# An antibody Fv against ParE: review of the interface

## The starting design

The target is the plasmid stabilization system protein ParE from Mucilaginibacter.

Target sequence: MARSIKWSPRAKKRYQQVLDYLQENWGDRVVQKFIERTDKVLYTIAAYPYAYEASSEKIIRKAVIGKQNSVIYRIDNTSIYLLTFWDNRQDPKKLKY

Starting Fv: VH: QVQLVQSGAEVKKPGSSVKVSCKASGGIYSIRSPSWVRQAPGQGLEWMGWIYMVVGITNYAQKFQGRVIITADESSNTAYMELNSLKSEDTAVYYCAKKYVDLDDDDVTGFGFVFGIWGQGTMVTVSS VL: DIVLTQTPLSLPVSLGDQASISCRSSQSLLDSDGNTYLHWYLQKPGQSPKLLIYKVSNRFSGVPDRFSGSGSGTDFTLKISRVEAEDLGVYFCSQSNYDYPPTFGAGTKLELK

The two are predicted to dock like this:
């Protein structure tokens, strides 16, 4: 049985920021396609939570959504908890969640 | 399997409002982006709008802009469609529908609004 | 908005016949991403629509292989190779381009002679 996806406030805020940026610079078409790409990644995480790159902790993972964006998540018993969205071009040392 | 269960039939007077609910149960997380589609008696299907529940982004068909309000309660997996200033021509069956995405397809962005799961429909009758 | 015109509006058949339903779009449904967002639904009496074919020719899960879709640009066809009683109802084509709101054809009623 696939785990449910739960969103932290930070993940929602960062995701909204990405969507706002895409809307302002590229329009509705690109926003819709990014939503679909993200949703596919989240489906895959729910089915195969350990398939993506692990951080220093085994239960915290990073899944690439596209060239510029990743989602950081924690694996809980019955859920996947989204911690944040990350700009892949940023210094990895700045990653906070 | 995901199921979409809608609220019951309603009879309304012109000028009033109706709010129809659509609750998703069972099955897979994730795509909580229902659309609302209506069908007047003996007529075709008409897309009304869409919501992405996570962040509350909505998109409405221009015909309904200003009269339709689509909302969601993420904690209960329920979407709502409210149609205001009802007219007799708003008599229709109102459906909620969930987008289909084949997650095994390499083209993750190539599905658009194709509706794989539909609620049972809610009849709204507007008469004086 | 993109207008979809279905022909015929009524298609009387005998069981076992081949049936062919046409959908014509007011403009090309080929998207800049290379996909063609043309879909087919069946609505049986008293039921919700059910997805049959998505993106011109892809059969949805559980749809029998006697259903096939074809076409490109503005002209599309749904074929049923051997009509069965469970196939009776109203068939709708639909488009879902990202640049336009989704729209539906008026429907083709498949019914017994």
């Amino acid at each position: 049985m696939a785990r449910s996806i739960k969103w932290s406030p930070r993940a929602k805020k960062r995701y909204q920021q990405v969507l706002d940026y895409l809307q302002e610079n590229w329009g509705d078409r690109v926003v819709q396609k990014f939503i679909e790409r993200t949703d596919k990644v989240l489906y895959t995480i729910a089915a195969y939570p350990y398939a993506y790159e692990a951080s220093s902790e085994k239960i915290i993972r990073k899944a690439v959504i596209g060239k510029q964006n990743s989602v950081i998540y924690r694996i809980d018993n019955t859920s996947i908890y989204l911690l944040t969205f990350w700009d892949n071009r940023q210094d990895p040392k700045k990653l906070k969640y | 399997q995901v199921q979409l269960v809608q609220s019951g039939a309603e009879v309304k007077k012109p000028g009033s409002s109706v709010k129809v609910s659509c609750k998703a149960s069972g099955g897979i997380y994730s795509i909580r982006s229902p659309s609302w589609v209506r069908q007047a008696p003996g007529q075709g299907l008409e897309w009304m709008g869409w919501i992405y529940m996570v962040v509350g982004i909505t998109n409405y068909a221009q015909k309904f802009q200003g009269r339709v309000i689509i909302t969601a309660d993420e904690s209960s997996n329920t979407a709502y469609m409210e149609l205001n200033s009802l007219k007799s021509e708003d008599t229709a069956v109102y459906y909620c529908a969930k987008k289909y995405v084949d997650l095994d397809d390499d083209d993750v962005t190539g599905f658009g609004f194709v509706f794989g799961i539909w609620g049972q429909g809610t009849m709204v009758t507007v008469s004086s | 908005d993109i207008v979809l015109t279905q022909t015929p509006l009524s298609l009387p058949v005998s069981l076992g016949d081949q049936a062919s339903i046409s959908c014509r779009s007011s403009q090309s449904l080929l998207d800049s991403d290379g996909n063609t967002y043309l879909h087919w639904y069946l609505q049986k009496p008293g039921q919700s629509p059910k997805l049959l074919i998505y993106k011109v020719s892809n059969r949805f899960s559980g749809v029998p292989d006697r259903f096939s879709g074809s076409g490109s640009g503005t002209d599309f066809t749904l074929k049923i190779s051997r009509v069965e009683a469970e196939d009776l109802g109203v068939y709708f084509c639909s488009q879902s381009n990202y640049d336009y709101p989704p729209t539906f054809g008026a429907g083709t009623k498949l019914e017994l002679k």

Every structure and outcome here is a model's prediction, and none is a laboratory measurement. Numbering is sequential along each chain. Antibody residues are marked heavy or light, and unmarked residues belong to the target.

The Fv sits on a largely helical face. CDR-H1 and CDR-H2 cover a hydrophobic patch that includes Ile5, Trp7, Tyr15, Ile35 and Leu42, while framework residue heavy Glu74 pairs with Lys12. CDR-H3 follows the helix from Lys33 to Tyr43, and the light chain meets it around Arg29 and Lys33. Each step alters the parent, meaning the best design so far.

## The light chain contacts and CDR-H1

Step 1 is heavy Ile28→Leu + light Tyr98→Gln. The isoleucine grazes Tyr43, while the tyrosine lies against Arg29, Gln32, Lys33 and Glu36 and hydrogen-bonds to Glu36. The variant is predicted to bind worse and has no reliable pose. Losing the ring's broad surface is a plausible cause, though the two changes cannot be separated.

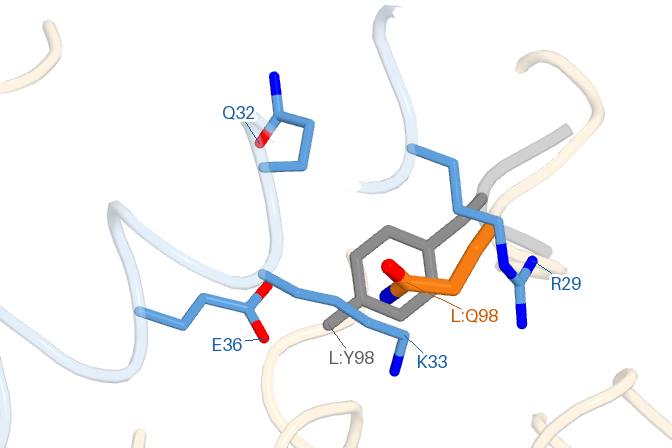
Light Tyr98→Gln overlaid on the parent's pose by Arg29, Gln32, Lys33 and Glu36, with the old side chain gray, the new one orange and target residues blue. Each close-up shows one of several predicted models, with close polar atoms joined by dashes; some don't hold up in repeat predictions, and the text doesn't count them.

Step 2 combines heavy Asp105→Glu + light Tyr98→Ser, replacing the same tyrosine and a residue with a backbone hydrogen bond to Lys40. The target is expected to be bound less well than by the parent. Placement is again uncertain. Serine is probably too short to reach the tyrosine's partners, but the glutamate may contribute too.

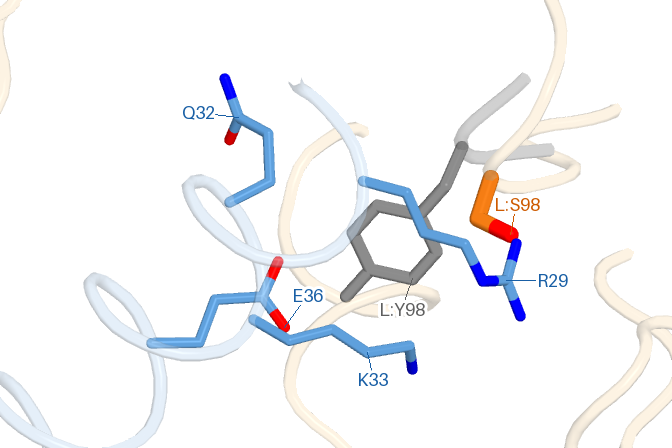
Light Tyr98→Ser overlaid on the parent's pose, with Arg29, Gln32, Lys33 and Glu36.

Step 3 makes heavy Arg32→Leu + light Asp33→Trp. The arginine only brushes Ile5 and Trp7, whereas the aspartate forms a salt bridge with Lys33. With this pair, predicted binding weakens, and the model cannot place the Fv with confidence. Trading a charge partner for a bulky neutral ring is the likelier cause, although it is not tested alone.

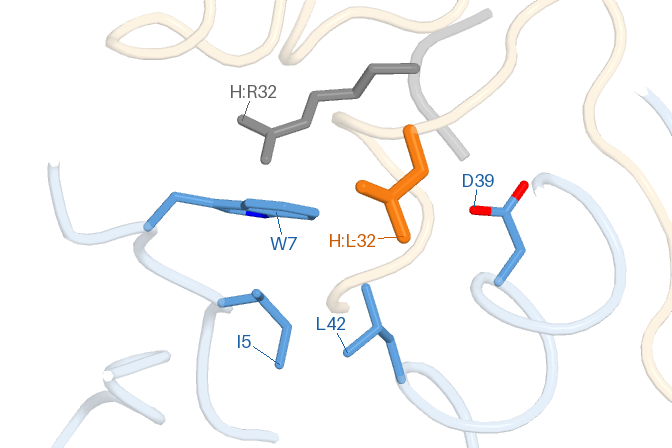
Heavy Arg32→Leu, with Ile5, Trp7, Asp39 and Leu42.

Step 4, light Asp31→Ser, replaces a salt-bridge partner of Arg29. This variant binds worse in the prediction, with no dependable pose. Serine can hydrogen-bond but carries no charge, which suggests that polarity alone is not enough here.

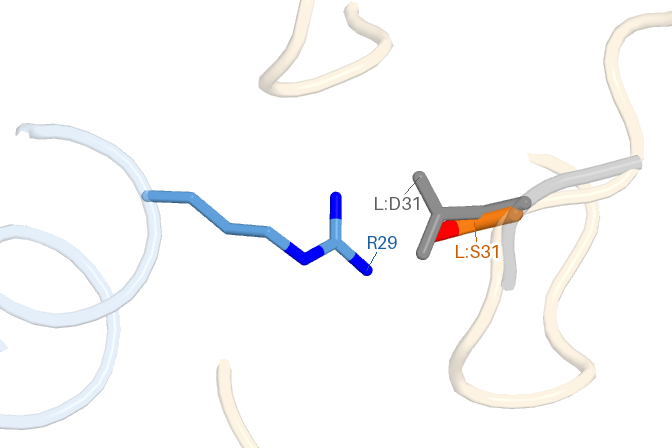
Light Asp31→Ser overlaid on the parent's pose beside Arg29.

Step 5, light Asp31→Arg, reverses the charge at the same salt bridge. The target is predicted to be held more weakly, and the pose is unresolved. The new arginine would likely repel Arg29, and both results at this position point to a need for the acid.

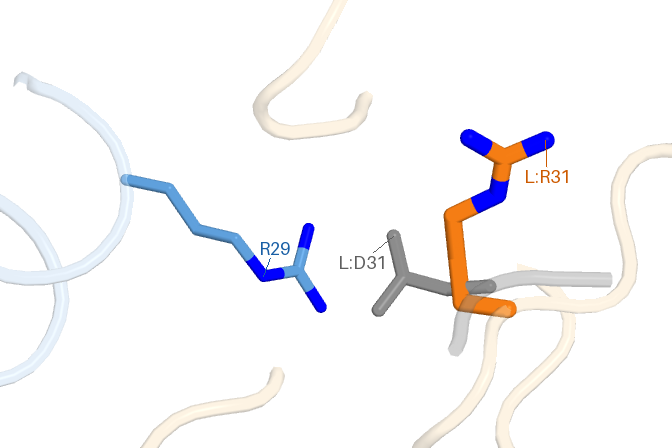
Light Asp31→Arg overlaid on the parent's pose beside Arg29.

Step 6 is heavy Arg32→Tyr, at the edge of Ile5 and Trp7. With it, modelled binding strengthens, and the variant becomes the parent. The tyrosine makes no lasting target contact, and heavy Val108 and heavy Thr109 lose packing on Lys40 and Arg37, respectively. The contacts do not explain the gain, which may come from the loop's shape.

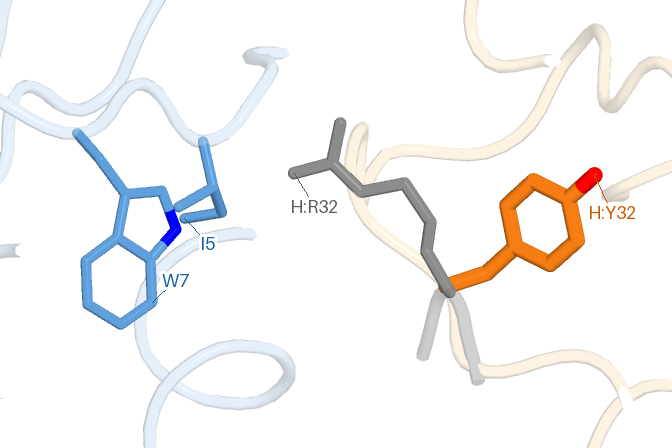
Heavy Arg32→Tyr, with Ile5 and Trp7.

## CDR-H2 and CDR-H3

Step 7, heavy Ile57→Arg, replaces a residue that just reaches Leu19. The variant is predicted to bind better and is carried forward. The arginine hydrogen-bonds to Gln23 and forms a salt bridge with Asp28, while heavy Tyr52 gains packing on Leu19 and heavy Ser30 on Ile5. A long, positive side chain apparently suits this polar, acidic rim, which isoleucine cannot engage.

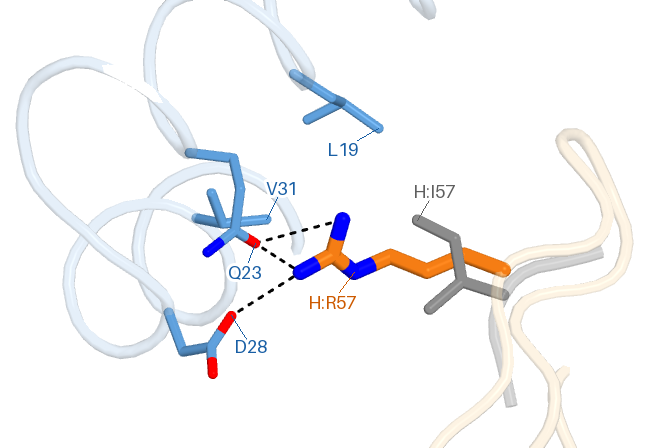
Heavy Ile57→Arg, with Leu19, Gln23, Asp28 and Val31.

Step 8, heavy Tyr100→Phe, removes a hydroxyl from a residue with no persistent target contact. The target is expected to be bound about as well, so the parent stays. The phenylalanine also stays clear of the target, and despite some shuffling of CDR-H1 contacts, the hydroxyl seems dispensable.

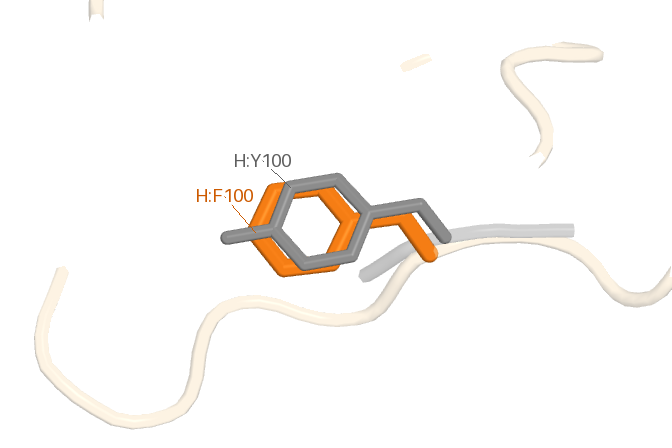
Heavy Tyr100→Phe, with no target residue near enough to draw.

Step 9 is heavy Gly110→Asn, where the glycine lightly touches Glu36. Predicted binding is much as before, and the change is not kept. The asparagine finds no regular partner, so the loop seems to accept a side chain here without profiting from it.

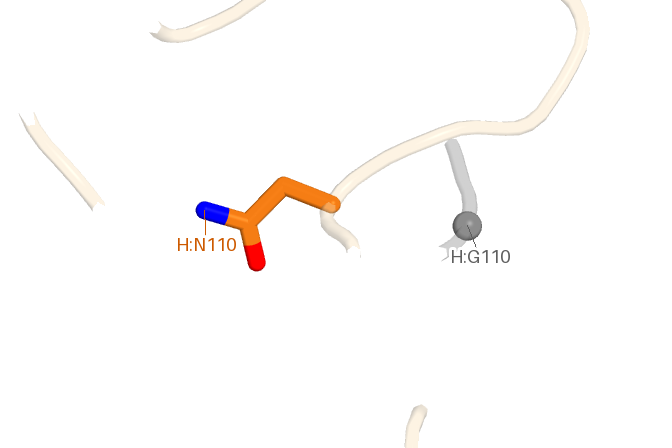
Heavy Gly110→Asn, with the parent overlaid on the new pose and no target residue near enough to draw.

Step 10 joins heavy Val55→Phe + heavy Leu103→Met. The valine rests on Gln16 and Leu19, and the leucine on Tyr43. The variant is predicted to bind far worse. Methionine keeps the Tyr43 contact, while phenylalanine leaves Leu19 and spreads over Trp7, Lys12, Tyr15 and Gln16. Heavy Tyr52 loses its hydrogen bond to Asp39, and heavy Ile31 its packing on Tyr43. The rigid ring may displace its neighbours, though the methionine could share the blame.

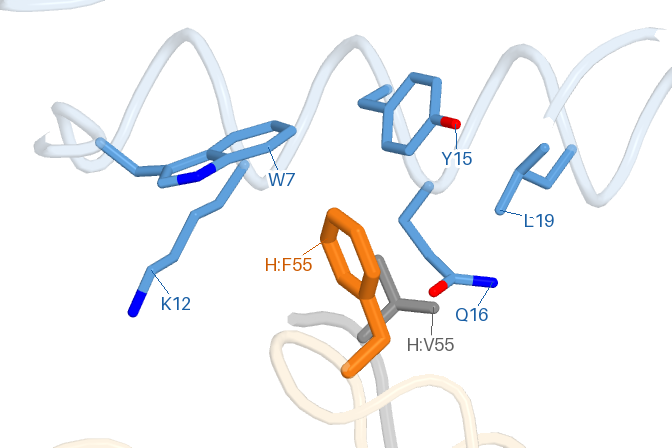
Heavy Val55→Phe, with Trp7, Lys12, Tyr15, Gln16 and Leu19.

Step 11, heavy Val54→Leu, enlarges a residue seated against Trp7, Lys12 and Tyr15. The target is expected to be bound less tightly than by the parent. Leucine touches the same residues, but CDR-H1 contacts shift: heavy Ile28 and heavy Ser30 leave Ile5 as heavy Tyr29 moves onto it, and heavy Ile31 leaves Tyr43. Valine probably fills this site already.

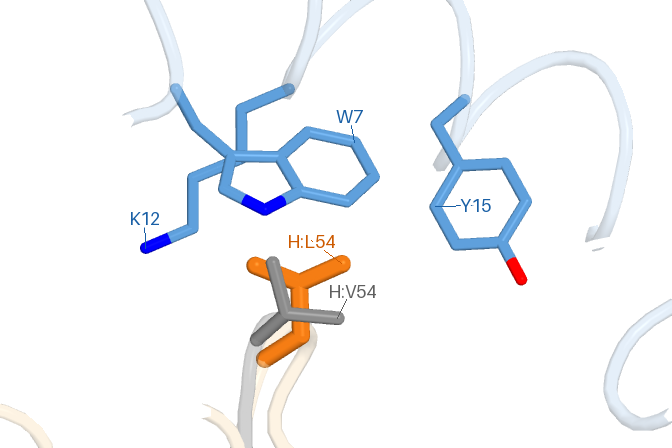
Heavy Val54→Leu, with Trp7, Lys12 and Tyr15.

Step 12 is heavy Val55→Leu + heavy Asp105→Ser. The valine contacts Gln16 and Leu19, and the aspartate has a backbone hydrogen bond to Lys40. With both changes, predicted binding improves, giving a new parent. Leucine keeps the valine's partners and adds Lys12, Tyr15 and a backbone hydrogen bond to Gln16, which heavy Arg57 now also engages. Serine preserves the Lys40 bond. Leucine may extend the packing without a ring's bulk, but neither change can be credited alone.

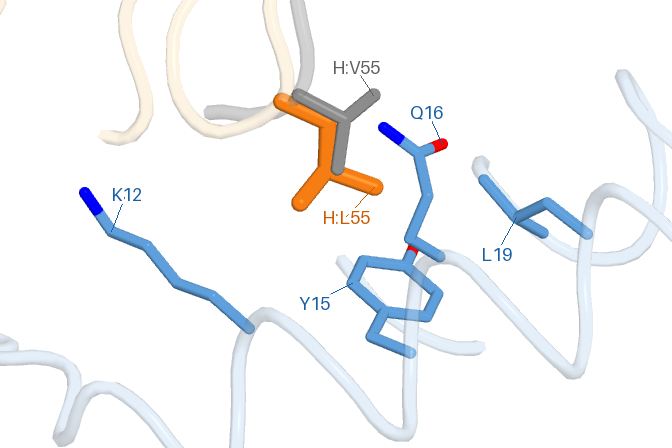
Heavy Val55→Leu, with Lys12, Tyr15, Gln16 and Leu19.

## The rim and the aromatic contacts

Step 13, light Tyr37→Phe, alters a CDR-L1 residue that skims Lys33. The variant is predicted to bind worse. Phenylalanine has no stable target contact, and heavy Thr109 loses its packing on Glu36. The hydroxyl may help organize neighbouring loops, though the contacts leave the cause unclear.

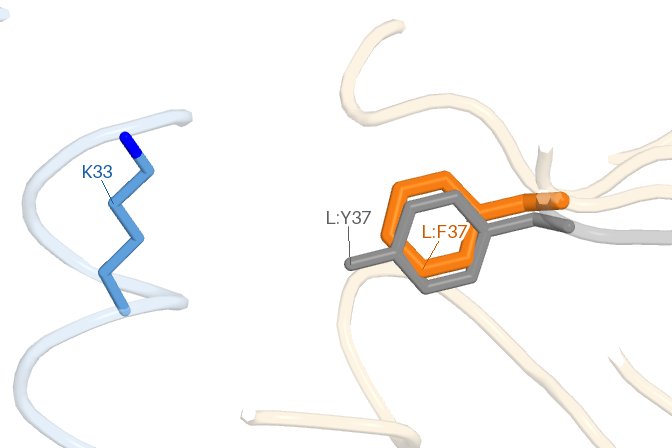
Light Tyr37→Phe beside Lys33.

Step 14 makes heavy Ile28→Thr + heavy Tyr29→Phe. In this parent, the isoleucine lies on Ser4 and the tyrosine hardly meets Ile5. The target is expected to be bound less well. Threonine only grazes Ser4, and phenylalanine settles on Tyr43 and Ala46. CDR-H1 may be losing its hold on the target's N-terminal strand through either change.

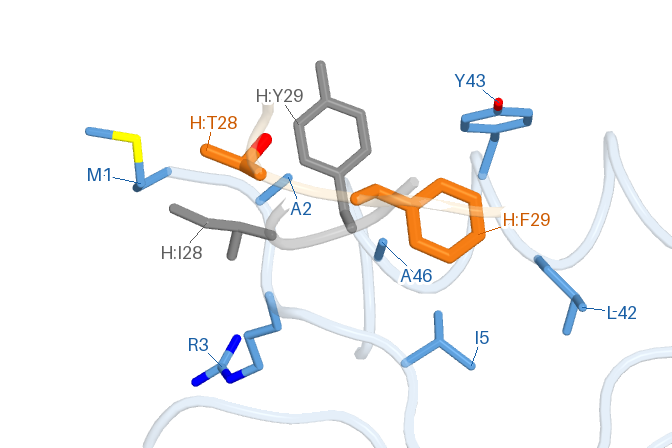
Heavy Ile28→Thr + heavy Tyr29→Phe, with nearby residues including Ile5, Leu42, Tyr43 and Ala46.

Step 15 pairs heavy Ser30→Asn + heavy Phe111→Val. The serine has no regular contact, while the phenylalanine leans on Glu36 and Lys40 and has a backbone hydrogen bond to Glu36. Modelled binding stays about level, and the parent stands. Asparagine packs against Ile5 and hydrogen-bonds to its backbone. Valine keeps the Glu36 bond but loses the packing, which heavy Lys99 and heavy Val101 may make up by closing on Glu36 and Lys40.

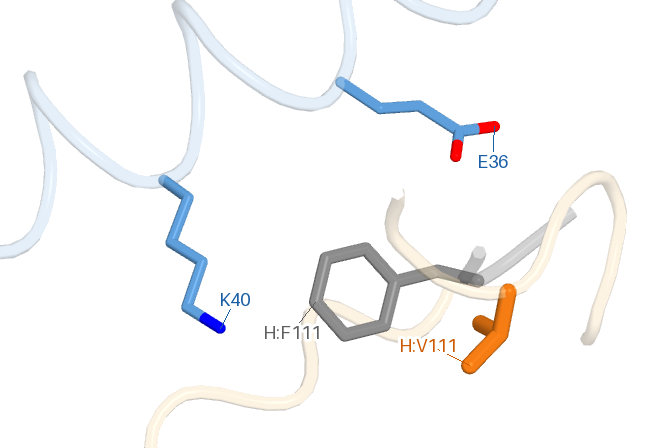
Heavy Phe111→Val, with Glu36 and Lys40.

Step 16 is heavy Tyr52→His. The tyrosine hydrogen-bonds to Tyr15 and Asp39 and packs against both, as well as Leu19 and Ile35. The variant is predicted to bind about as well and is not adopted. Histidine retains only the packing on Tyr15 and Ile35. That ring contact may matter more than the hydrogen bonds, or a new bond from heavy Ser30 to the Ile5 backbone may compensate.

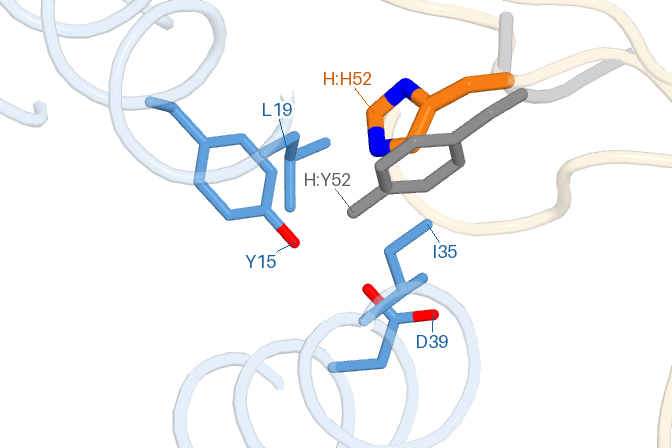
Heavy Tyr52→His, with Tyr15, Leu19, Ile35 and Asp39.

Step 17 takes heavy Ser30→Asn alone, replacing a serine without a consistent partner. The target is expected to be bound as well as by the parent, which stays. This time the asparagine does not hold Ile5, so that contact looks incidental. The result also suggests that heavy Phe111→Val was roughly neutral in step 15.

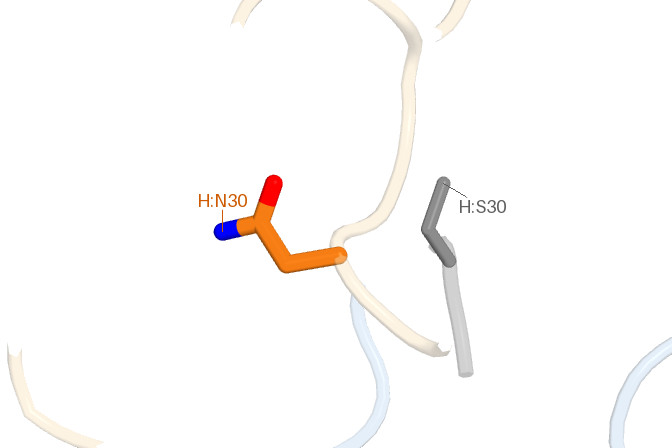
Heavy Ser30→Asn, with no target residue near enough to draw.

Step 18, light Tyr98→Trp, enlarges the ring that spans Arg29, Gln32, Lys33 and Glu36 and hydrogen-bonds to Glu36. With this change, predicted binding falls. Tryptophan covers the same residues but loses the hydrogen bond, and heavy Val108 loses its backbone bond with Arg37. Taken with the paired glutamine and serine variants, this suggests the site needs both a ring and a well-placed hydroxyl.

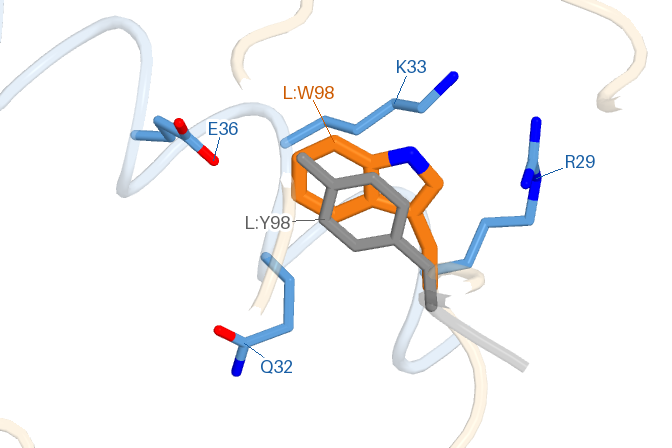
Light Tyr98→Trp, with Arg29, Gln32, Lys33 and Glu36.

## The resulting design

The best design is that of step 12, carrying heavy Arg32→Tyr + Val55→Leu + Ile57→Arg + Asp105→Ser with the light chain unchanged. It is predicted to bind far better than the start, and its interface is modelled with confidence.

Final Fv: VH: QVQLVQSGAEVKKPGSSVKVSCKASGGIYSIYSPSWVRQAPGQGLEWMGWIYMVLGRTNYAQKFQGRVIITADESSNTAYMELNSLKSEDTAVYYCAKKYVDLDSDDVTGFGFVFGIWGQGTMVTVSS VL: DIVLTQTPLSLPVSLGDQASISCRSSQSLLDSDGNTYLHWYLQKPGQSPKLLIYKVSNRFSGVPDRFSGSGSGTDFTLKISRVEAEDLGVYFCSQSNYDYPPTFGAGTKLELK

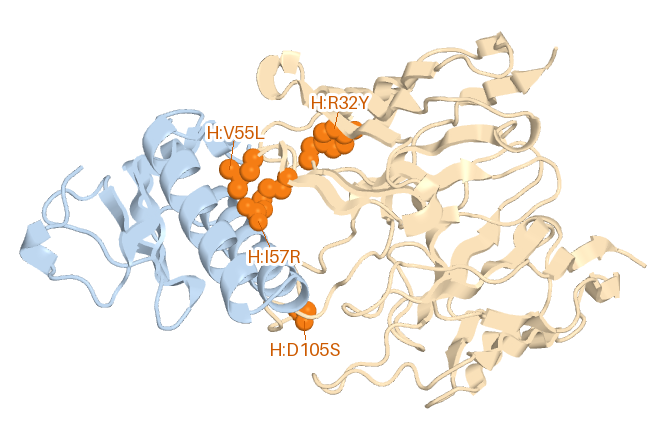
The whole final complex, with the target pale blue, the binder pale orange and side chains that differ from the start as orange spheres.

## What this target wants

Around Arg29 and Lys33, the predictions favor acidic partners. Light Asp31 has the clearest support, with light Asp33 and light Asp99 also forming salt bridges. Alongside them, light Tyr98 offers a ring against the helix and a hydroxyl for Glu36.

On the patch around Trp7, Tyr15 and Leu19, they favor closely sized hydrophobic residues: valine at heavy 54, probably leucine at heavy 55, and a ring at heavy 52, where tyrosine and histidine both serve. The polar rim suits arginine at heavy 57, which in the best design pairs with Asp20 and hydrogen-bonds to Gln16. Tyrosine is preferred to arginine at heavy 32, for reasons the contacts do not reveal.

CDR-H3 holds Glu36, Arg37 and Lys40 largely through backbone hydrogen bonds, which may explain its tolerance of several changes. Heavy Lys99 adds a salt bridge to Glu36, and heavy Leu103 covers Tyr43.

The predictions argue against removing or reversing the charge at light 31, replacing light Tyr98 or light Tyr37, and enlarging heavy Val54. On the evidence of paired changes only, they also discourage a bulky ring at heavy 55 or light 33 and reworking heavy Ile28 and heavy Tyr29.